# Designing a minibinder for a DUF7673 domain-containing protein

The target is a DUF7673 domain-containing protein from Pseudomonadota.

Target sequence: MQMTPRQSAAYRYLLNHALVHLTDTARAAGAILLNSYNDELPNTEFKIGRFRHFDSINRANVLTYLDWLGSAPGLYPPSSDMDKLKRAWMERGWF

Starting binder sequence: MNFEGMSPEEKKEELKKLKIQLKMEKWMLEVSKKAREKKEAKLAELEPGDPENEEEREYLQGELDHINEQIKGTKEYIAMLKEQIKELKQ

The predicted pose of the binder on its target:
Amino acid sequence: MQMTPRQSAAYRYLLNHALVHLTDTARAAGAILLNSYNDELPNTEFKIGRFRHFDSINRANVLTYLDWLGSAPGLYPPSSDMDKLKRAWMERGWF
Amino acid sequence: MNFEGMSPEEKKEELKKLKIQLKMEKWMLEVSKKAREKKEAKLAELEPGDPENEEEREYLQGELDHINEQIKGTKEYIAMLKEQIKELKQ
């Protein structure tokens, strides 16, 4: 199932946040995206309790993204976006 | 990529960047290969044609197809980086 416009906006927000910022929240968003893309990527496991630390905007976008993820088995975020995020994490030393 | 017009100092910096990128991509390739091996082993544990296994086997095969696309793309990028490094070294 392809992303709805709301799901796509949520995904874009999380991706941009993860690419641009070095905050704990941005790192958590990046971990969620990378883990959903390849669950063997190191240090991308997300402890659910950290969900409490999201601001309301990130929280809503994560829930919307996860709704897509759970409703679309066998679909993945675009590889070109995930390559950018992986390279950012490699440069930051977060793997 | 055309490196024409670069100073010796610019070539040295570009070479350094390409070598770092190559090392990162080789590491990611190994991560992907290990992920593939792990999922192949899980798939091999599930008897084909068993109705109890079919949904999980289909899911694992989808994951393997996805990982194989990642491996292919990473190998192609590694080959490109190696060629660029060769060109800079003359």

All structures and outcomes here are computed predictions, with no binding measurements behind them.

## 1. What does Q21E/K39Q/E63T/Q70F do to the starting binder?

These changes span the binder's first and second helices. The starting design has no reliable position on the target, so the old residues have no assignable partners. The variant ranks worse. Its placement is also uncertain, leaving the result unexplained, and the start remains the current lead.

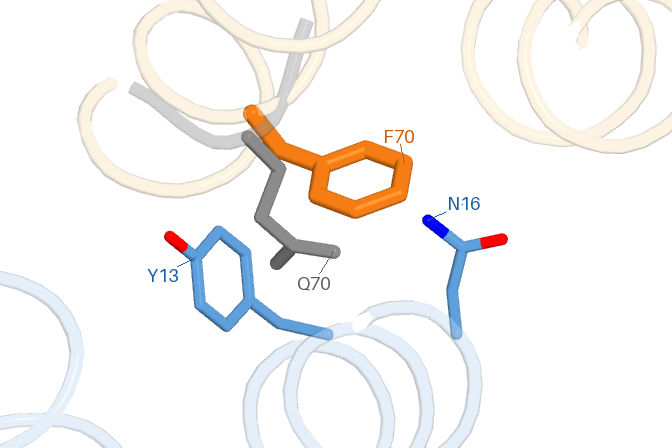
Q70F near target Y13 and N16, with the old binder overlaid on the new pose; old side chains are gray, new ones orange and target residues blue. Only one of the repeated predictions is pictured each time, with dashes for its possible hydrogen bonds; some don't hold up in repeat predictions, and the text doesn't count them.

## 2. How does M24E/G62F fare?

Binder M24 in helix 1 becomes acidic and G62 in helix 2 gains a ring; neither has established contacts. Predicted affinity falls. No dependable pose emerges to show why, and the pair is dropped.

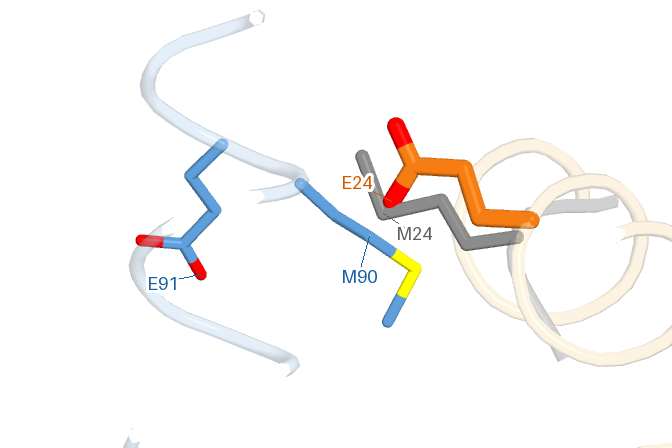
M24E with target M90 and E91.

## 3. What about M24E alone?

The same unplaced methionine becomes glutamate, and G62 stays. Predicted affinity is about unchanged, so the start keeps the lead. E24 rests against target M90. The comparison suggests that G62F contributed to the previous decline in this background.

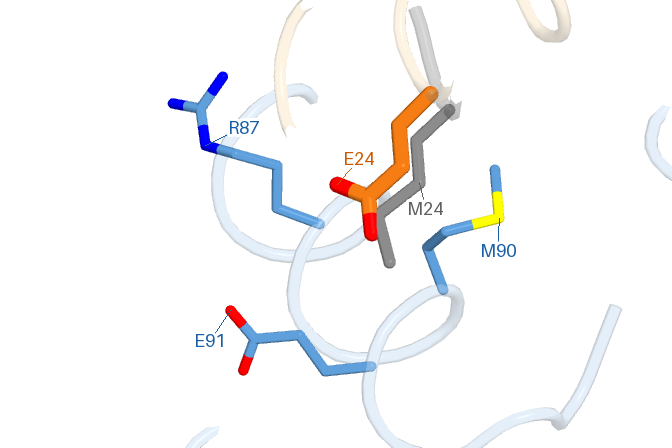
M24E with target R87, M90 and E91.

## 4. What follows from V31I/A35P/E63M/Y77W?

Both binder helices change, again at positions without known partners. The design ranks worse and is set aside. Its pose stays uncertain. Proline may disturb helix 1, but its effect cannot be separated from the others.

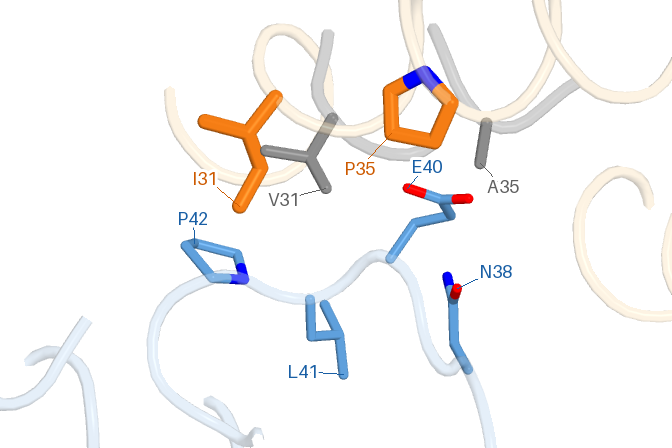
V31I and A35P with target N38, E40, L41 and P42.

## 5. What happens with I20K/S32D?

Two uncharged residues of helix 1, neither with defined contacts, become charged. Predicted affinity rises, and this design becomes the current lead. The binder now has a credible pose: K20 forms a salt bridge with target E91, and D32 hydrogen-bonds to target N38. These polar pairings may fix the helix in place, though their separate shares are unknown.

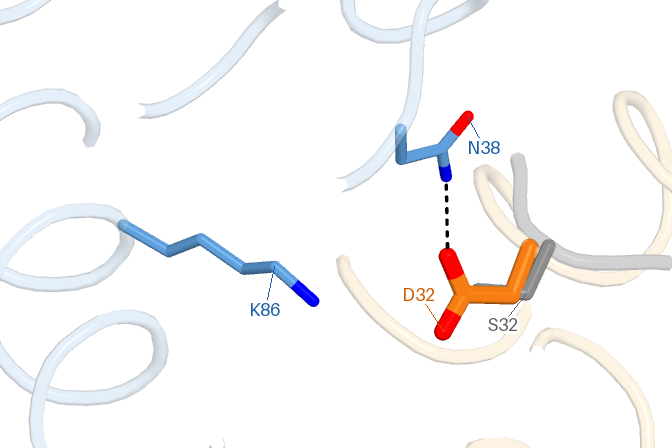
S32D with target N38 and K86.

## 6. How does W27N/D65E/H66Q/Y77E compare?

Binder W27 lies against target M90 and F95. H66 touches target Y37 and Y76 and hydrogen-bonds to the Y37 backbone, while Y77 grazes target R87 and D65 has no lasting partner. The variant is predicted to bind more weakly and is discarded. Its pose becomes uncertain, perhaps because it removes aromatic surface from both helices.

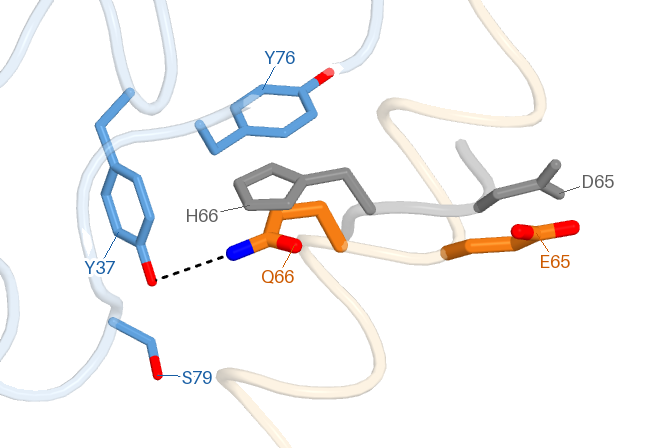
H66Q and D65E with target Y37, Y76 and S79.

## 7. What is the effect of E25K/E63A/H66R/Q70R?

Binder E25 forms a salt bridge with target R87, and E63 sits near the similarly charged target D39. H66 and Q70 both touch and hydrogen-bond to target Y37. Predicted affinity falls sharply, so the lead stands. No reliable pose remains. Lysine facing R87 could turn attraction into repulsion, and the arginines may crowd Y37.

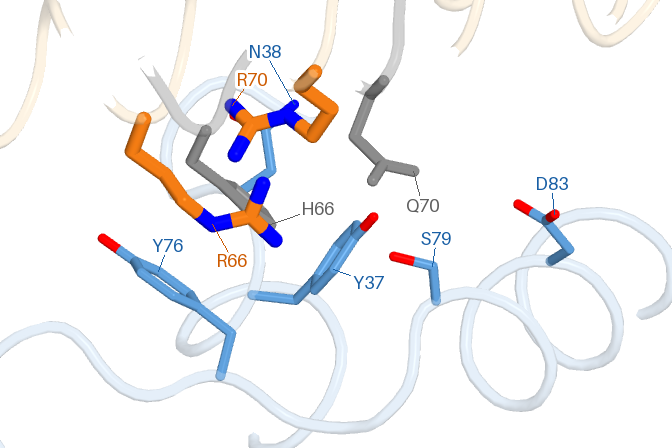
Q70R and H66R with target Y37, N38, Y76, S79 and D83.

## 8. Where does G62F/H66N lead?

Binder G62 only brushes target Y76, while H66 touches Y37 and Y76 and bonds to the Y37 backbone. Predicted affinity increases greatly, and both changes are kept. F62 covers target P73 and G74, and the smaller N66 retains the backbone hydrogen bond and the Y76 contact. The ring plausibly buries loop surface that glycine left open. G62F also appeared in design 2, which ranked worse, so context seems to matter.

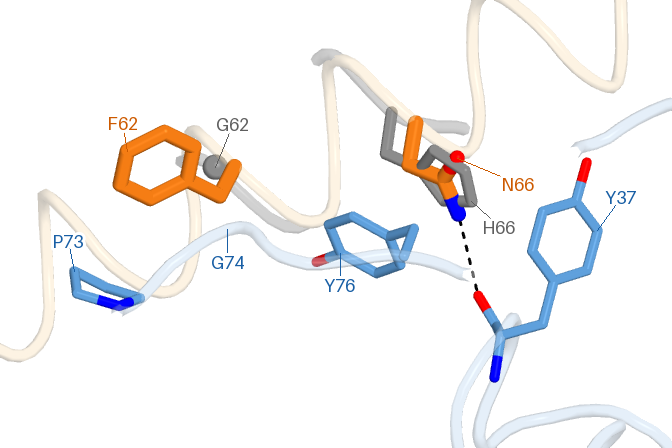
H66N and G62F with target Y37, P73, G74 and Y76.

## 9. What comes of M24E/D50N/E63D/L64I?

Binder M24 touches target M90, and E63 lies near target D39. D50, in a loop, and L64, in helix 2, have no persistent target contacts. The design ranks better and takes the lead.

E24 still touches M90, and N50 and I64 remain without partners. D63 stays near D39 but now hydrogen-bonds to target Y76, including through backbone. Binder F62 also gains side-chain contact and a backbone hydrogen bond with Y76. A closer fit to this loop is a likely reason, though no one change can claim it.

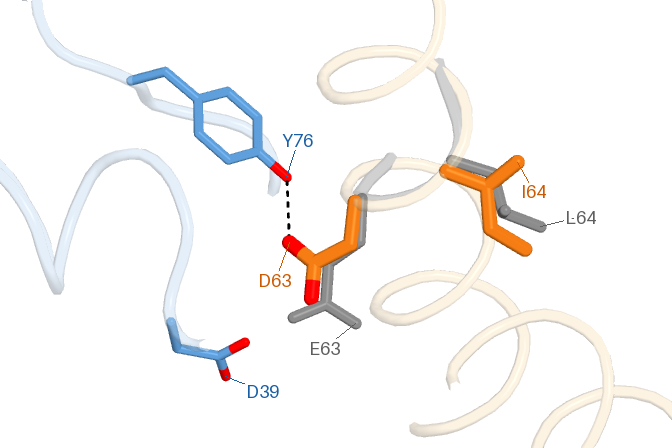
E63D and L64I with target D39 and Y76.

## 10. How does W27V/K38E turn out?

Binder W27 rests on target P42 and F95, and K38 lies along target E40 in a salt bridge. The variant is predicted to bind far more weakly and is dropped. It cannot be placed reliably. Valine probably covers less of the nonpolar patch, and glutamate would repel E40; either could be responsible.

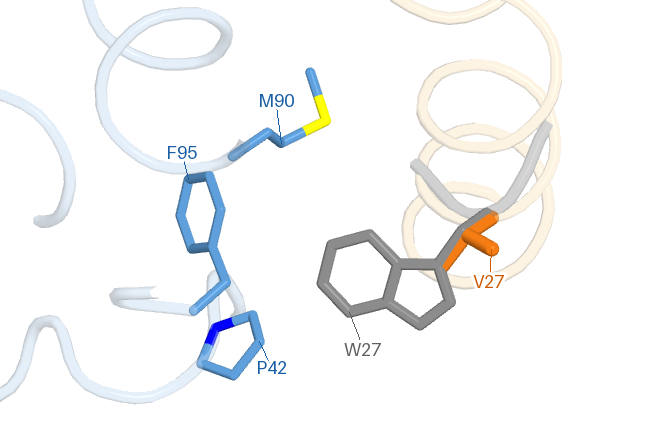
W27V overlaid on the lead's pose, with target P42, M90 and F95.

## 11. What does F62E change?

Binder F62 lies across target P73, G74 and Y76, with a backbone hydrogen bond to Y76. Predicted affinity decreases steeply, and phenylalanine stays. E62 keeps that bond, touches G74 and bonds to its backbone, but loses the packing against P73 and Y76. This loop appears to value a broad nonpolar face above an added hydrogen bond.

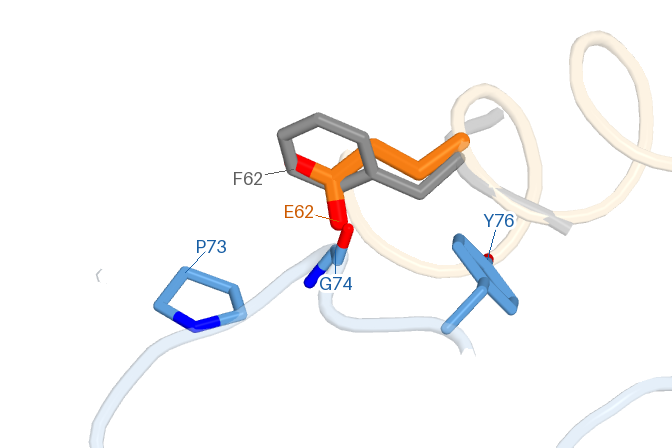
F62E with target P73, G74 and Y76.

## 12. What happens with A35V?

Binder A35, in helix 1, sits against target E40. The design ranks far worse, so alanine is retained. The pose is no longer dependable. Branched valine may be too bulky for this close approach, and it is less suited to a helix.

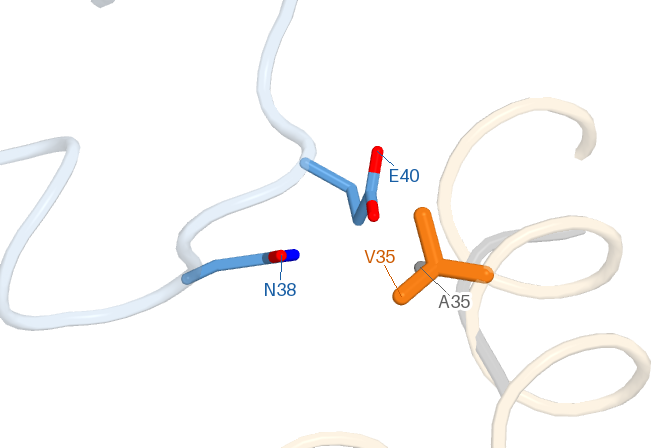
A35V with target N38 and E40.

## 13. How does Q70I fare?

Binder Q70 touches target Y37 and N38 and hydrogen-bonds to N38 and K86. Predicted affinity falls a long way, and the change is rejected. I70 keeps only the Y37 contact, and binder D32 loses its salt bridge with target K86. A side chain unable to hydrogen-bond seems to unsettle this polar cluster.

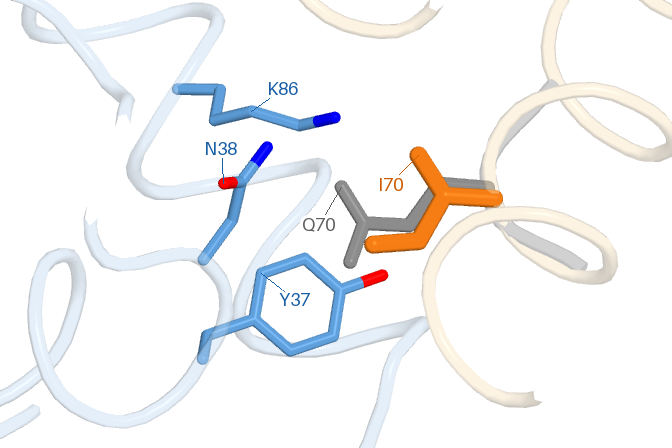
Q70I with target Y37, N38 and K86.

## 14. What is the result of D32Q?

Binder D32 hydrogen-bonds to target N38 and pairs with the positive charge of K86. The variant is predicted to bind much more weakly, leaving the lead unchanged. No trustworthy pose survives. Glutamine is longer and neutral, so the site probably depends on aspartate's charge, its short reach, or both.

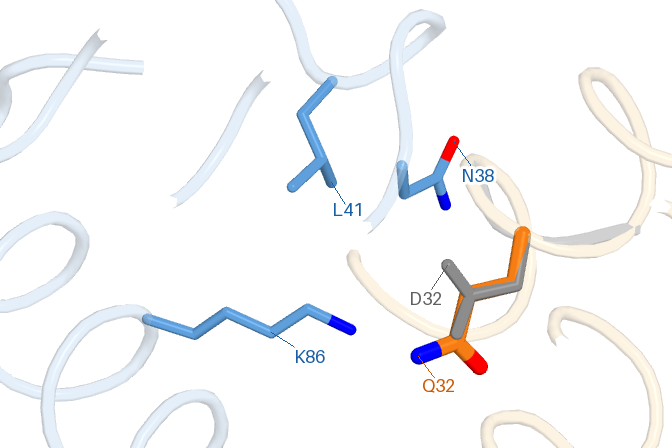
D32Q overlaid on the lead's pose, with target N38, L41 and K86.

## 15. What does E25Q/E58W/Y59W/N66S do?

Binder E25 pairs with target R87, while N66 bonds to the target Y37 backbone and touches Y76. E58 and Y59 have no stable partners. The design ranks far worse and is not kept. Its placement is uncertain. Neutralizing E25 and shortening N66 could weaken both helices' hold, though the tryptophans may also contribute.

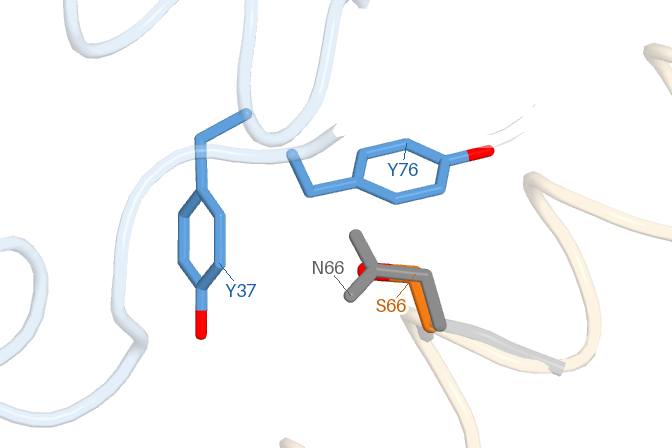
N66S overlaid on the lead's pose, with target Y37 and Y76.

## 16. How does M28F/D32L/Q70M/Y77S compare?

Binder M28 nestles among target L41, K86, M90 and F95. D32 and Q70 both engage target N38 and K86, and Y77 leans on target R87. Predicted affinity decreases greatly, and the lead holds. The pose is unreliable. Nonpolar residues at 32 and 70 could explain this, as designs 13 and 14 suggest, so M28F and Y77S cannot be judged individually.

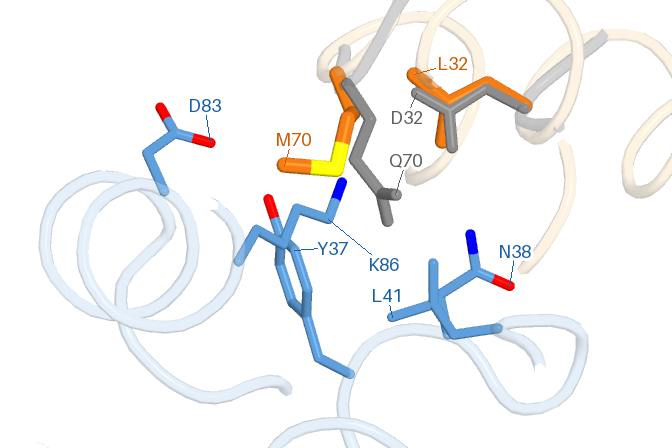
Q70M and D32L overlaid on the lead's pose, with target Y37, N38, L41, D83 and K86.

## 17. What follows from Q70S?

Binder Q70, which touches target Y37 and N38 and hydrogen-bonds to N38 and K86, becomes a short hydroxyl-bearing residue. Predicted affinity rises, and the change is kept. S70 retains only the K86 hydrogen bond, while binder W27 gains contact with target M90. Unlike isoleucine, serine preserves a polar link to K86, and its small size may let the binder settle closer.

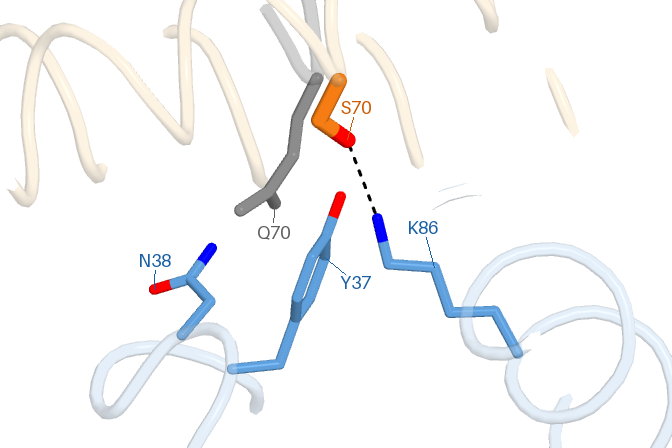
Q70S with target Y37, N38 and K86.

## What does this target want from a binder?

Design 17 is the best overall. It carries I20K/M24E/S32D/D50N/G62F/E63D/L64I/H66N/Q70S, ranks far better than the start and has a confidently predicted interface.

Final binder sequence: MNFEGMSPEEKKEELKKLKKQLKEEKWMLEVDKKAREKKEAKLAELEPGNPENEEEREYLQFDIDNINESIKGTKEYIAMLKEQIKELKQ

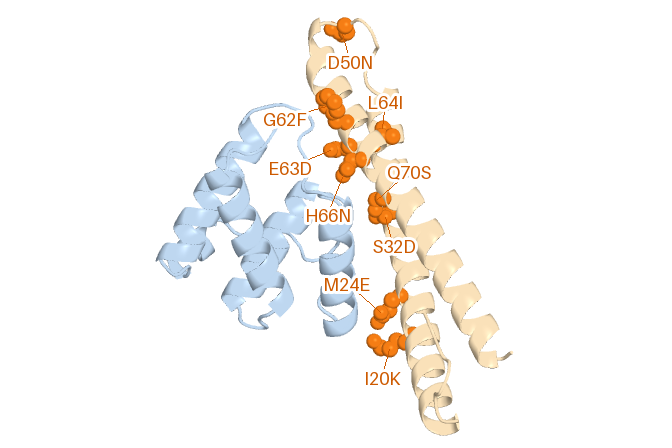
The final complex, with the target pale blue, the binder pale orange and side chains that differ from the start as orange spheres.

On binder helix 1, the predictions favor nonpolar W27 and M28 against the target patch around L41, P42, M90 and F95. Complementary charges surround them: binder K20 pairs with target E91, E25 with R87, D32 with K86, K38 with E40 and K39 with D39. Position 35 is best left small.

On binder helix 2, they favor an aromatic residue at 62 over target P73, G74 and Y76. Short polar residues follow, with binder D63 bonding to target Y76, N66 to the Y37 backbone and S70 to K86. Binder Y59 and Y77 add contact with target P73 and R87.

The clearest predicted penalties, each from a single change, come from glutamate at 62, valine at 35, glutamine at 32 and isoleucine at 70. Shrinking W27 or reversing the charge at 25 or 38 also looks unfavorable, though that evidence comes only from combined changes.